Designing a nanobody against adenosylmethionine decarboxylase

The target is adenosylmethionine decarboxylase from Gammaproteobacteria: MDDFGYHTIWDITGADARLLKDAPALHDFFLSTLQRSRFTVLDHLTHKFNAGGEGVTGLYLLSESHLSYHTYPESHYISIDIYTCGSNNLSINEGIRGFFGGDVKVKSRTLLRGSNVVVTTEVENETCQ

The starting nanobody, numbered sequentially along its chain, is: QVQLVESGGGLVQSGDSLRLSCTASGRPVSSFILGWYRQAPGKRRELVADILGVSFTNYADSVKGRFTISRDNTKDTVYLQMNSLKPEDTAVYYCNAGRLSTKENYWGKGTQVTVSS

The predicted pose of the binder on its target:
């Protein structure tokens, strides 16, 4: 009966707008990253918006919870959320810099989740690798 | 609808370097996973290296540290720099462009690399 989880959020700025509009490449990146990280993907949904900045939203249902992302090409920005049990230092940091380029700025923080979490404590996150 | 043409293969001696190139035509391939596979006689085709996005790369254990994959999306071209070649690197090297979301998969005709001792 362990409902403890780690919810890590990434804010990445300085990303190439062409990559941020590229729904197939984004899907392949996140799927490959999840599979390499021993996450079990149960289902996924991807949508590219034709209006505005041509952003992409993706959702991945994991047996360990979920991953989601939203791109904002007009701002050179992507937000990434991953909620999972047992891990808050995923190989996704290296993959993010590989996919988007090493000069993007990566900010992240981790929130502890669970019915017995009395004090919300952010776990120190690695930035800039 | 994507055509892939490899170049740069040949006969070299152990310890030499080669650079393979593969140029895509028909459609832009910037959103594709680009890769190099190889097949030695009597063996299955195996992944050597692939690349997605800027530099999201994957390498076979047998080539890590010796081979480097890179791409130039303005030329729809992928490269494989092969250093410290060994006789066991002898194979036909195939260029591949793939996309998981659509299950698209395109192959070049291959280029022979032969490494003599």
């Amino acid at each position: 009966m362990d409902d403890f989880g780690y919810h890590t959020i990434w804010d990445i700025t300085g990303a190439d707008a062409r990559l941020l509009k590229d729904a197939p490449a984004l899907h392949d990146f996140f799927l490959s990253t999840l599979q390499r990280s021993r996450f079990t993907v149960l289902d996924h949904l991807t949508h590219k918006f034709n209006a505005g900045g041509e952003g992409v939203t993706g959702l991945y249902l994991l047996s360990e919870s979920h991953l989601s992302y939203h791109t904002y090409p007009e701002s050179h920005y992507i937000s990434i959320d991953i909620y999972t049990c047992g891990s808050n230092n995923l190989s996704i940091n290296e993959g993010i810099r590989g996919f988007f380029g090493g000069d993007v700025k990566v900010k992240s923080r981790t929130l502890l989740r669970g019915s017995n979490v009395v004090v919300t404590t952010e776990v120190e996150n690695e930035t800039c690798q | 609808q994507v055509q892939l043409v490899e170049s740069g293969g040949g006969l070299v001696q152990s310890g030499d370097s080669l650079r393979l190139s593969c140029t895509a035509s028909g459609r832009p391939v910037s959103s594709f996973i680009l890769g190099w596979y190889r097949q030695a006689p009597g063996k299955r085709r195996e992944l050597v290296a692939d690349i997605l996005g800027v530099s999201f790369t994957n390498y076979a254990d047998s080539v890590k540290g010796r081979f480097t994959i890179s791409r130039d999306n303005t030329k729809d071209t992928v490269y494989l720099q092969m250093n410290s070649l060994k006789p066991e690197d002898t194979a036909v090297y195939y260029c591949n462009a793939g996309r998981l979301s659509t299950k698209e998969n395109y192959w070049g005709k291959g280029t022979q690399v032969t490494v003599s001792s």

All structures and outcomes here are computed predictions, and none has been tested by experiment.

The first step is T57L, in the nanobody's CDR2 loop, where the threonine only grazes target R36. Predicted affinity is much lower, and the swap is dropped. The model can no longer place the nanobody with confidence. Leucine is larger and lacks a hydroxyl, but so faint an original contact does not explain the size of the loss.

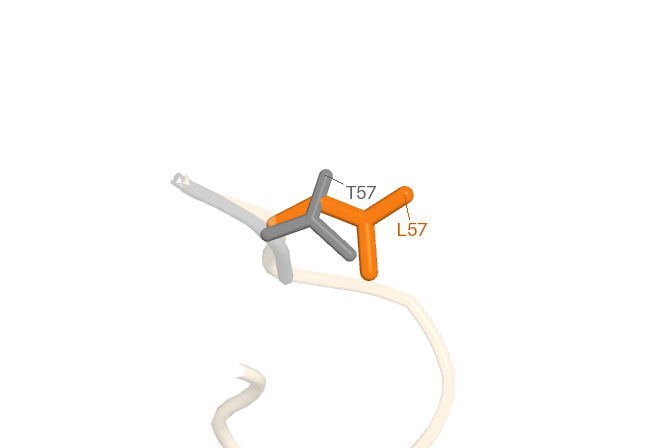
T57L is laid onto the earlier pose with no target residue near enough to draw; close-ups show old side chains gray, new ones orange and target residues blue. In every panel, a dashed line is a polar contact in that particular model; the text counts only contacts that most of the models share.

Step 2 is V54T, also in CDR2. The valine lies against target F99, F100 and G101, and its backbone hydrogen-bonds to that of F99. The swap is predicted to be very harmful and is set aside. No reliable binding geometry emerges. Threonine has nearly the shape of valine but trades a methyl for a hydroxyl, which probably suits these nonpolar surroundings poorly.

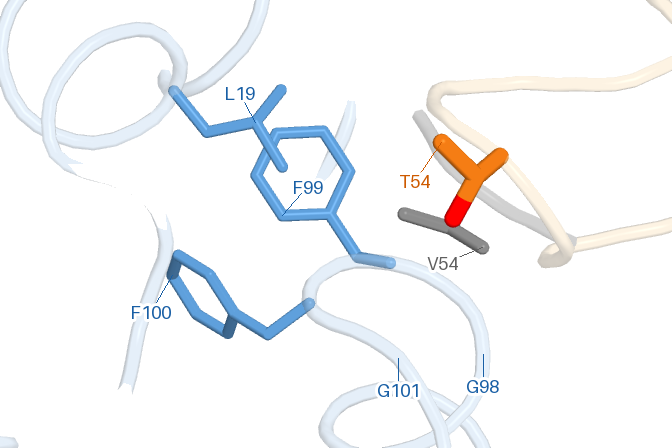
V54T is overlaid on the earlier pose beside target L19, F99, F100 and G101.

Step 3 makes L52D at a CDR2 leucine that rests against target D28, F29 and F99. This is expected to hurt badly, so leucine stays. The position of the variant on the target is uncertain. Aspartate would bring a negative charge next to two aromatic rings and another carboxylate, likely costing hydrophobic contact and adding repulsion.

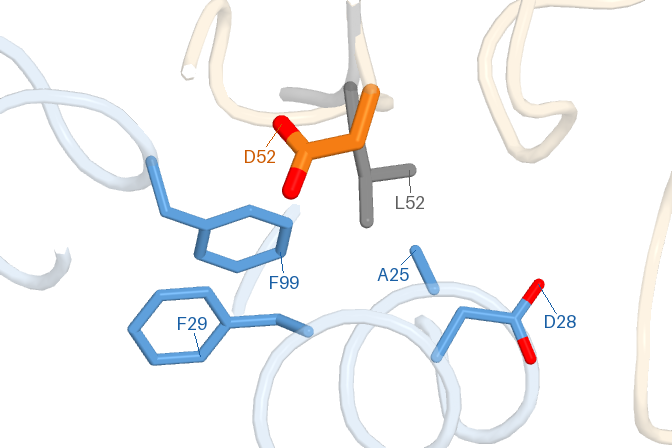
L52D is overlaid on the earlier pose with target A25, D28, F29 and F99.

Step 4 combines D50N/L52I/T57N. Nanobody D50 and T57 each brush target R36, while L52 meets target D28, F29 and F99. The set is predicted to be harmless but no improvement, and is not kept. I52 retains the leucine's partners, N50 has no lasting contact, and the backbone of N57 hydrogen-bonds to R36. In CDR3, L100 gains contact with target L31, while S101 loses its backbone hydrogen bond to target D28. Position 52 seems to accept another branched hydrocarbon, although gains and losses may cancel here.

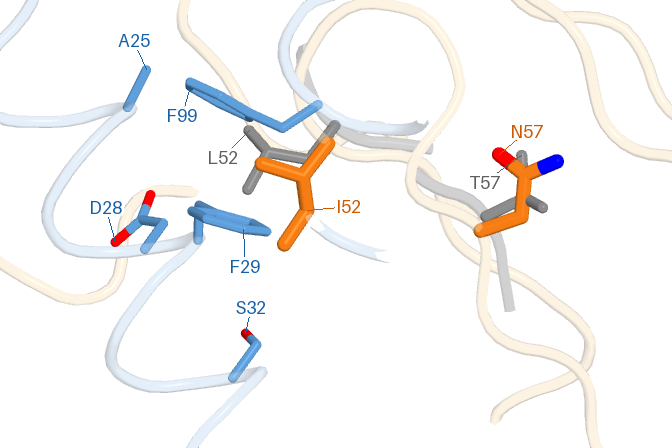
L52I and T57N appear with target A25, D28, F29, S32 and F99.

In step 5, S31Y replaces a CDR1 serine at the fringe of the interface, in light contact with target D22 and A25. Predicted affinity falls sharply, and the swap is discarded. The model finds no convincing complex. The ring may crowd the target, or the serine itself may matter; this swap cannot separate the two.

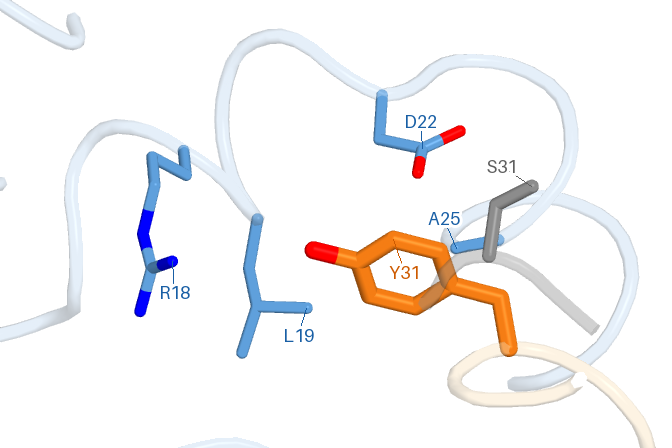
S31Y is shown near target R18, L19, D22 and A25.

Step 6 tries V54A at the valine that sits against target F99, F100 and G101. It is predicted to be strongly harmful, so valine remains. Again the placement is unreliable. Alanine is nonpolar but two carbons smaller, which suggests that this site needs to be filled as well as kept hydrophobic.

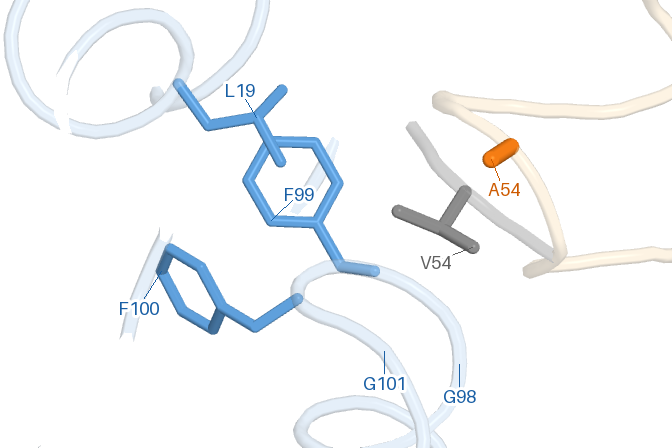
V54A is laid onto the earlier pose next to target L19, F99, F100 and G101.

Step 7 is S31F/S55Y/F56S. Nanobody S31 skims target D22 and A25, and S55 hydrogen-bonds to the backbone of target G98 through both its backbone and its side chain. Nanobody F56 also has a backbone bond to G98 and spreads across target F29, S32, R36, G95, G98 and F99. The combination is expected to hurt greatly and is rejected. It yields no trustworthy pose. Losing the widely connected ring is a plausible cause, but either added aromatic could contribute.

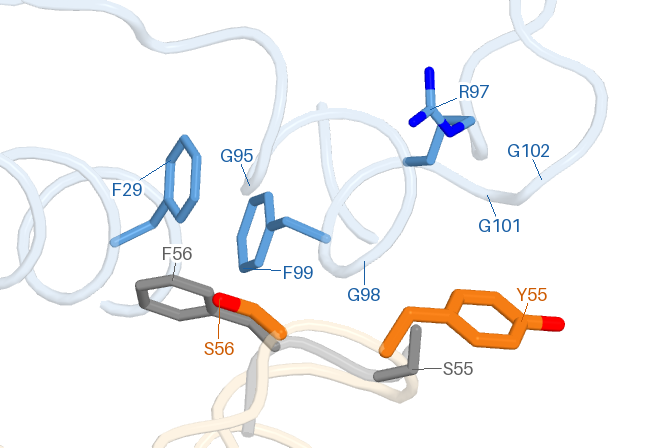
F56S and S55Y are drawn with target F29, G95, R97, G98 and F99.

With V54Q, step 8 puts glutamine in place of the valine beside target F99, F100 and G101. Predicted affinity is far lower, and the starting nanobody is still the best design so far. The variant has no well-defined pose. Threonine, alanine and glutamine have each lost ground, so the site appears to want both the bulk and the nonpolar surface of valine.

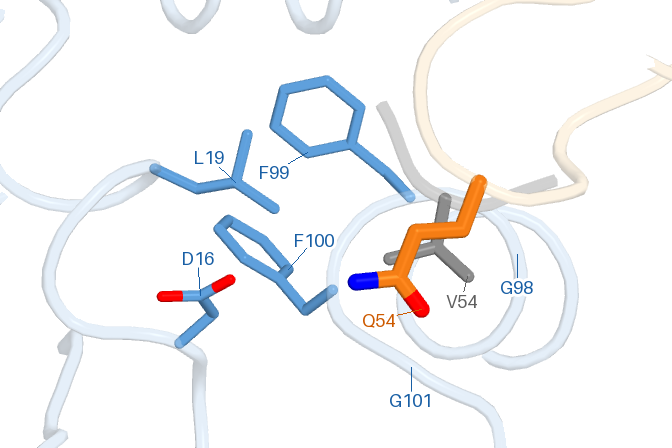
V54Q is shown among target D16, L19, F99, F100 and G101.

Step 9 makes I33N/S55Q/F56N. The CDR1 isoleucine touches target D28, S55 bonds to target G98, and F56 covers the patch around target F29 and F99. Together the swaps are predicted to be very harmful, and none is retained. The model cannot settle on a binding mode. An amide is probably a poor substitute for the ring at 56, though the three effects cannot be separated.

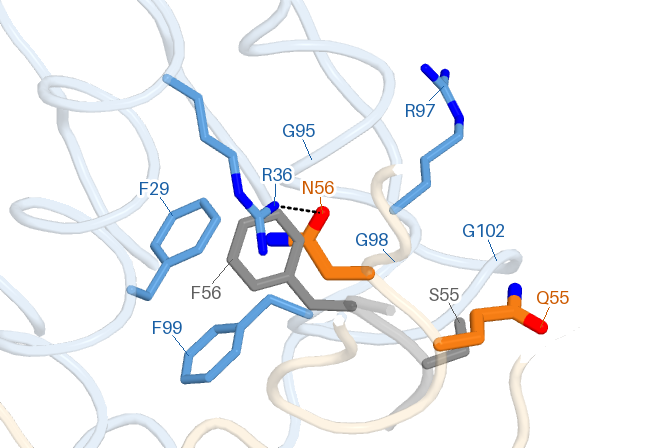
F56N and S55Q appear with target F29, R36, G95, G98 and F99.

Step 10, N58M, changes a CDR2 asparagine that lies against target R36. The swap is expected to hurt considerably and is dropped. The resulting complex is too uncertain to interpret. A short polar amide may suit the arginine better than a long nonpolar chain, although no hydrogen bond is seen that would account for this.

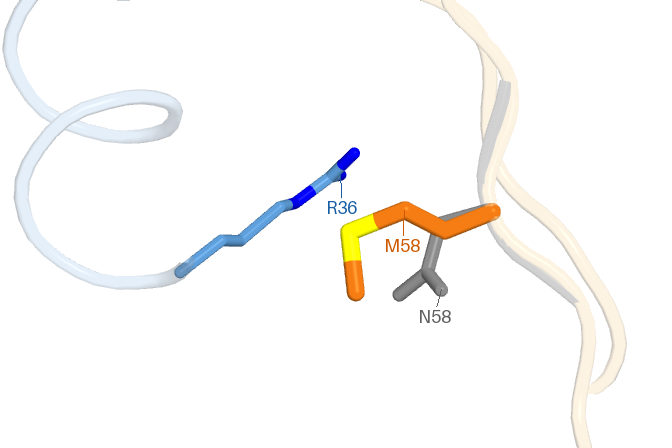
N58M is overlaid on the earlier pose beside target R36.

Step 11 is I33S, at the CDR1 isoleucine that contacts target D28. Predicted affinity is higher, and this variant becomes the best design so far. The serine makes no consistent contact with the target, so no new bond explains the gain. Perhaps removing a bulky hydrocarbon from beside the carboxylate leaves it better solvated or lets nearby loops settle.

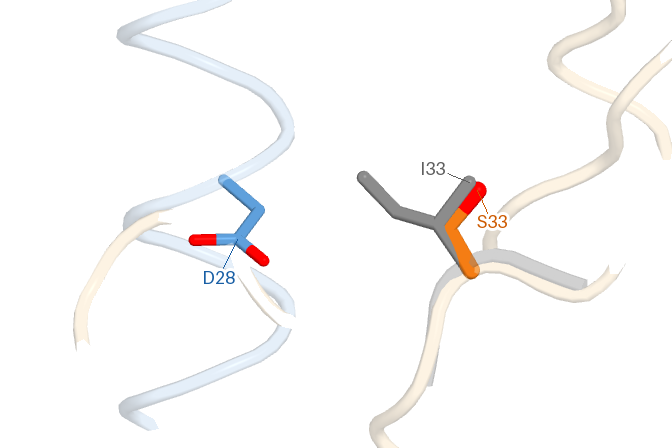
I33S is shown with target D28.

Step 12 adds S31G/L52D/L100F to that design. Here nanobody S31 lightly touches target D22, P24 and A25, and L52 contacts target A25, D28, F29 and F99. In CDR3, L100 leans on target D28 and hydrogen-bonds to it through the backbone. The set is predicted to be severely harmful and is discarded. No dependable pose is found. L52D alone did comparable damage earlier, so little can be learned about the other two swaps.

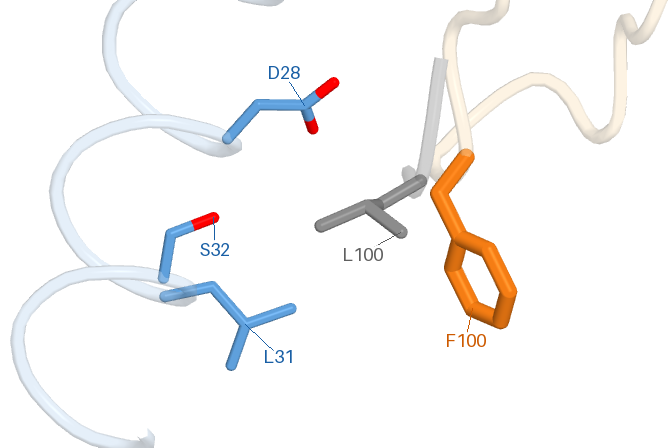
L100F is laid onto the earlier pose with target D28, L31 and S32.

In step 13, R99K alters the CDR3 arginine that rests on target P24. Predicted affinity drops steeply, so arginine is kept. The model loses confidence in the placement. Since lysine preserves the positive charge, charge alone seems insufficient; the flat guanidinium group may fit the proline better or help shape the loop.

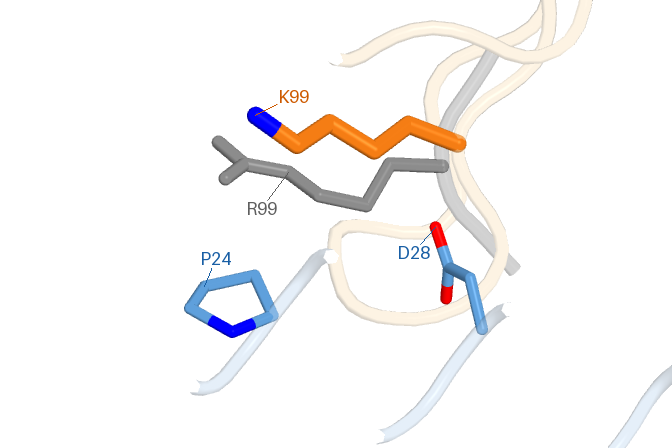
R99K is drawn with target P24 and D28.

Step 14 makes S101A in CDR3, where the serine contacts target H27 and its backbone hydrogen-bonds to target D28. The swap is predicted to be helpful and joins I33S in the best design so far. Alanine preserves both interactions and also reaches target P24. A methyl group probably suits the proline's nonpolar ring better than a hydroxyl does, and the backbone bond needs no particular side chain.

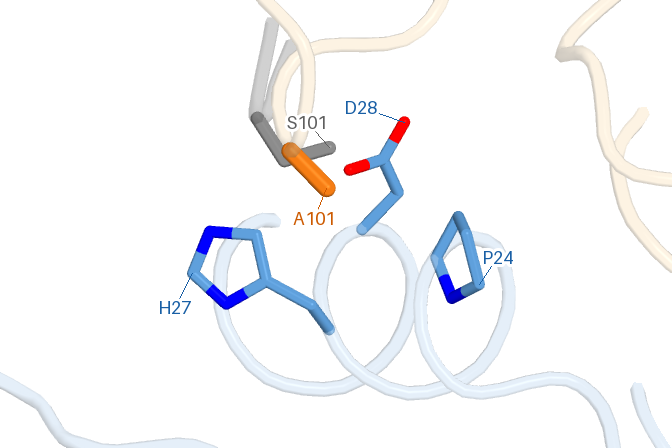
S101A appears beside target P24, H27 and D28.

Step 15 tests S55A, at the serine that makes two hydrogen bonds to the backbone of target G98. Predicted affinity is about unchanged, and the swap is not carried forward. Alanine keeps only the bond between backbones. Elsewhere, nanobody S31 gains a hydrogen bond to target D22, and F56 loses contact with target S32. The hydroxyl at 55 appears dispensable.

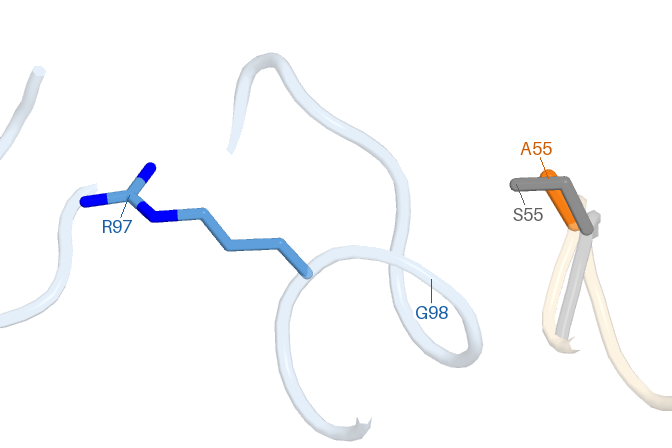
S55A is shown with target R97 and G98.

Step 16 is S31A, at the serine that sits just within reach of target D22 and A25. This is expected to hurt a great deal, and serine stays. The model offers no credible pose. Both a smaller and a larger replacement have now lost ground on their own, so crowding cannot be the whole explanation. The hydroxyl may matter, as its bond to D22 in the previous step suggests.

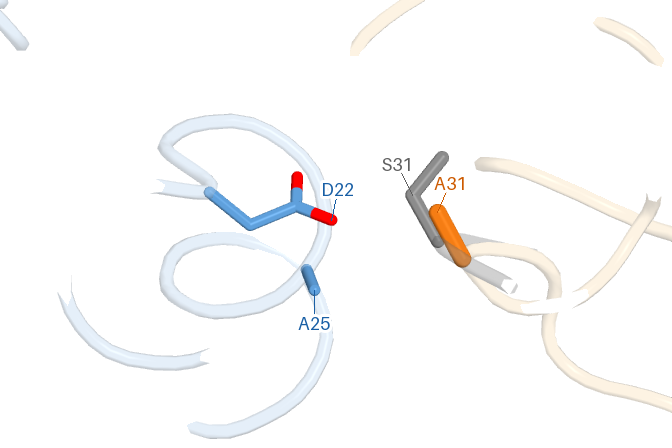
S31A is drawn near target D22 and A25.

Step 17 combines S33T/S55A/L100T. Nanobody S33 has no regular partner, S55 bonds twice to target G98, and L100 meets target D28 through side-chain contact and a backbone hydrogen bond. The combination is expected to help, and all three swaps are kept. T33 just reaches D28, A55 retains the backbone bond to G98, and T100 keeps the bond to D28 without the leucine's close contact. S55A alone was neutral, so the gain may come from a threonine or from the combination. Small polar groups plausibly suit the surroundings of D28.

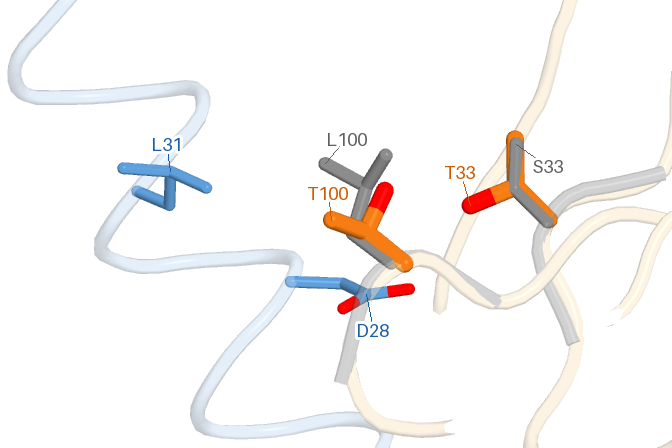
L100T and S33T appear with target D28 and L31.

This variant is the best design overall. It differs from the start by I33T/S55A/L100T/S101A and has a confidently modelled interface and much higher predicted affinity. Its sequence is: QVQLVESGGGLVQSGDSLRLSCTASGRPVSSFTLGWYRQAPGKRRELVADILGVAFTNYADSVKGRFTISRDNTKDTVYLQMNSLKPEDTAVYYCNAGRTATKENYWGKGTQVTVSS

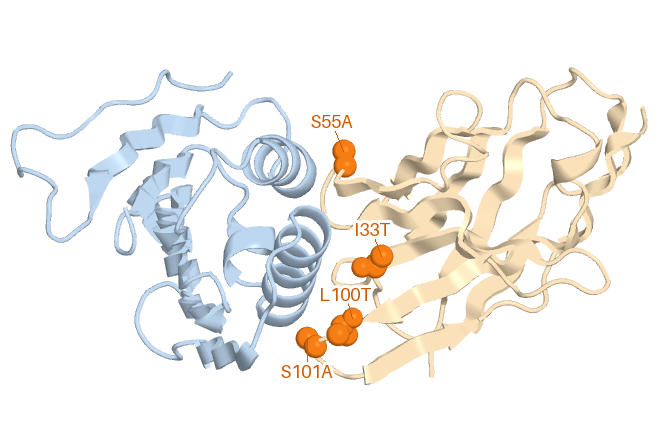
The final complex shows the target in pale blue, the nanobody in pale orange and side chains that differ from the start as orange spheres.

The predictions favor a hydrophobic CDR2 core against target F29, F99 and F100: leucine or perhaps isoleucine at nanobody position 52, valine at 54, and phenylalanine at 56, though that ring was only replaced alongside other swaps. Backbone hydrogen bonds from 54, 55 and 56 to target F99 and G98 anchor this core, and either serine or alanine serves at 55.

Along the target helix bearing P24, H27 and D28, the predictions favor arginine at nanobody position 99, alanine at 101, and backbone bonds from 100 and 101 to D28. Serine or threonine suits 33, and threonine is accommodated at 100. At the edges, they favor keeping nanobody S31 near target D22 and N58 against target R36. They disfavor negative charge at 52, a polar or smaller side chain at 54, leucine at 57, methionine at 58, lysine at 99, and losing the serine at 31.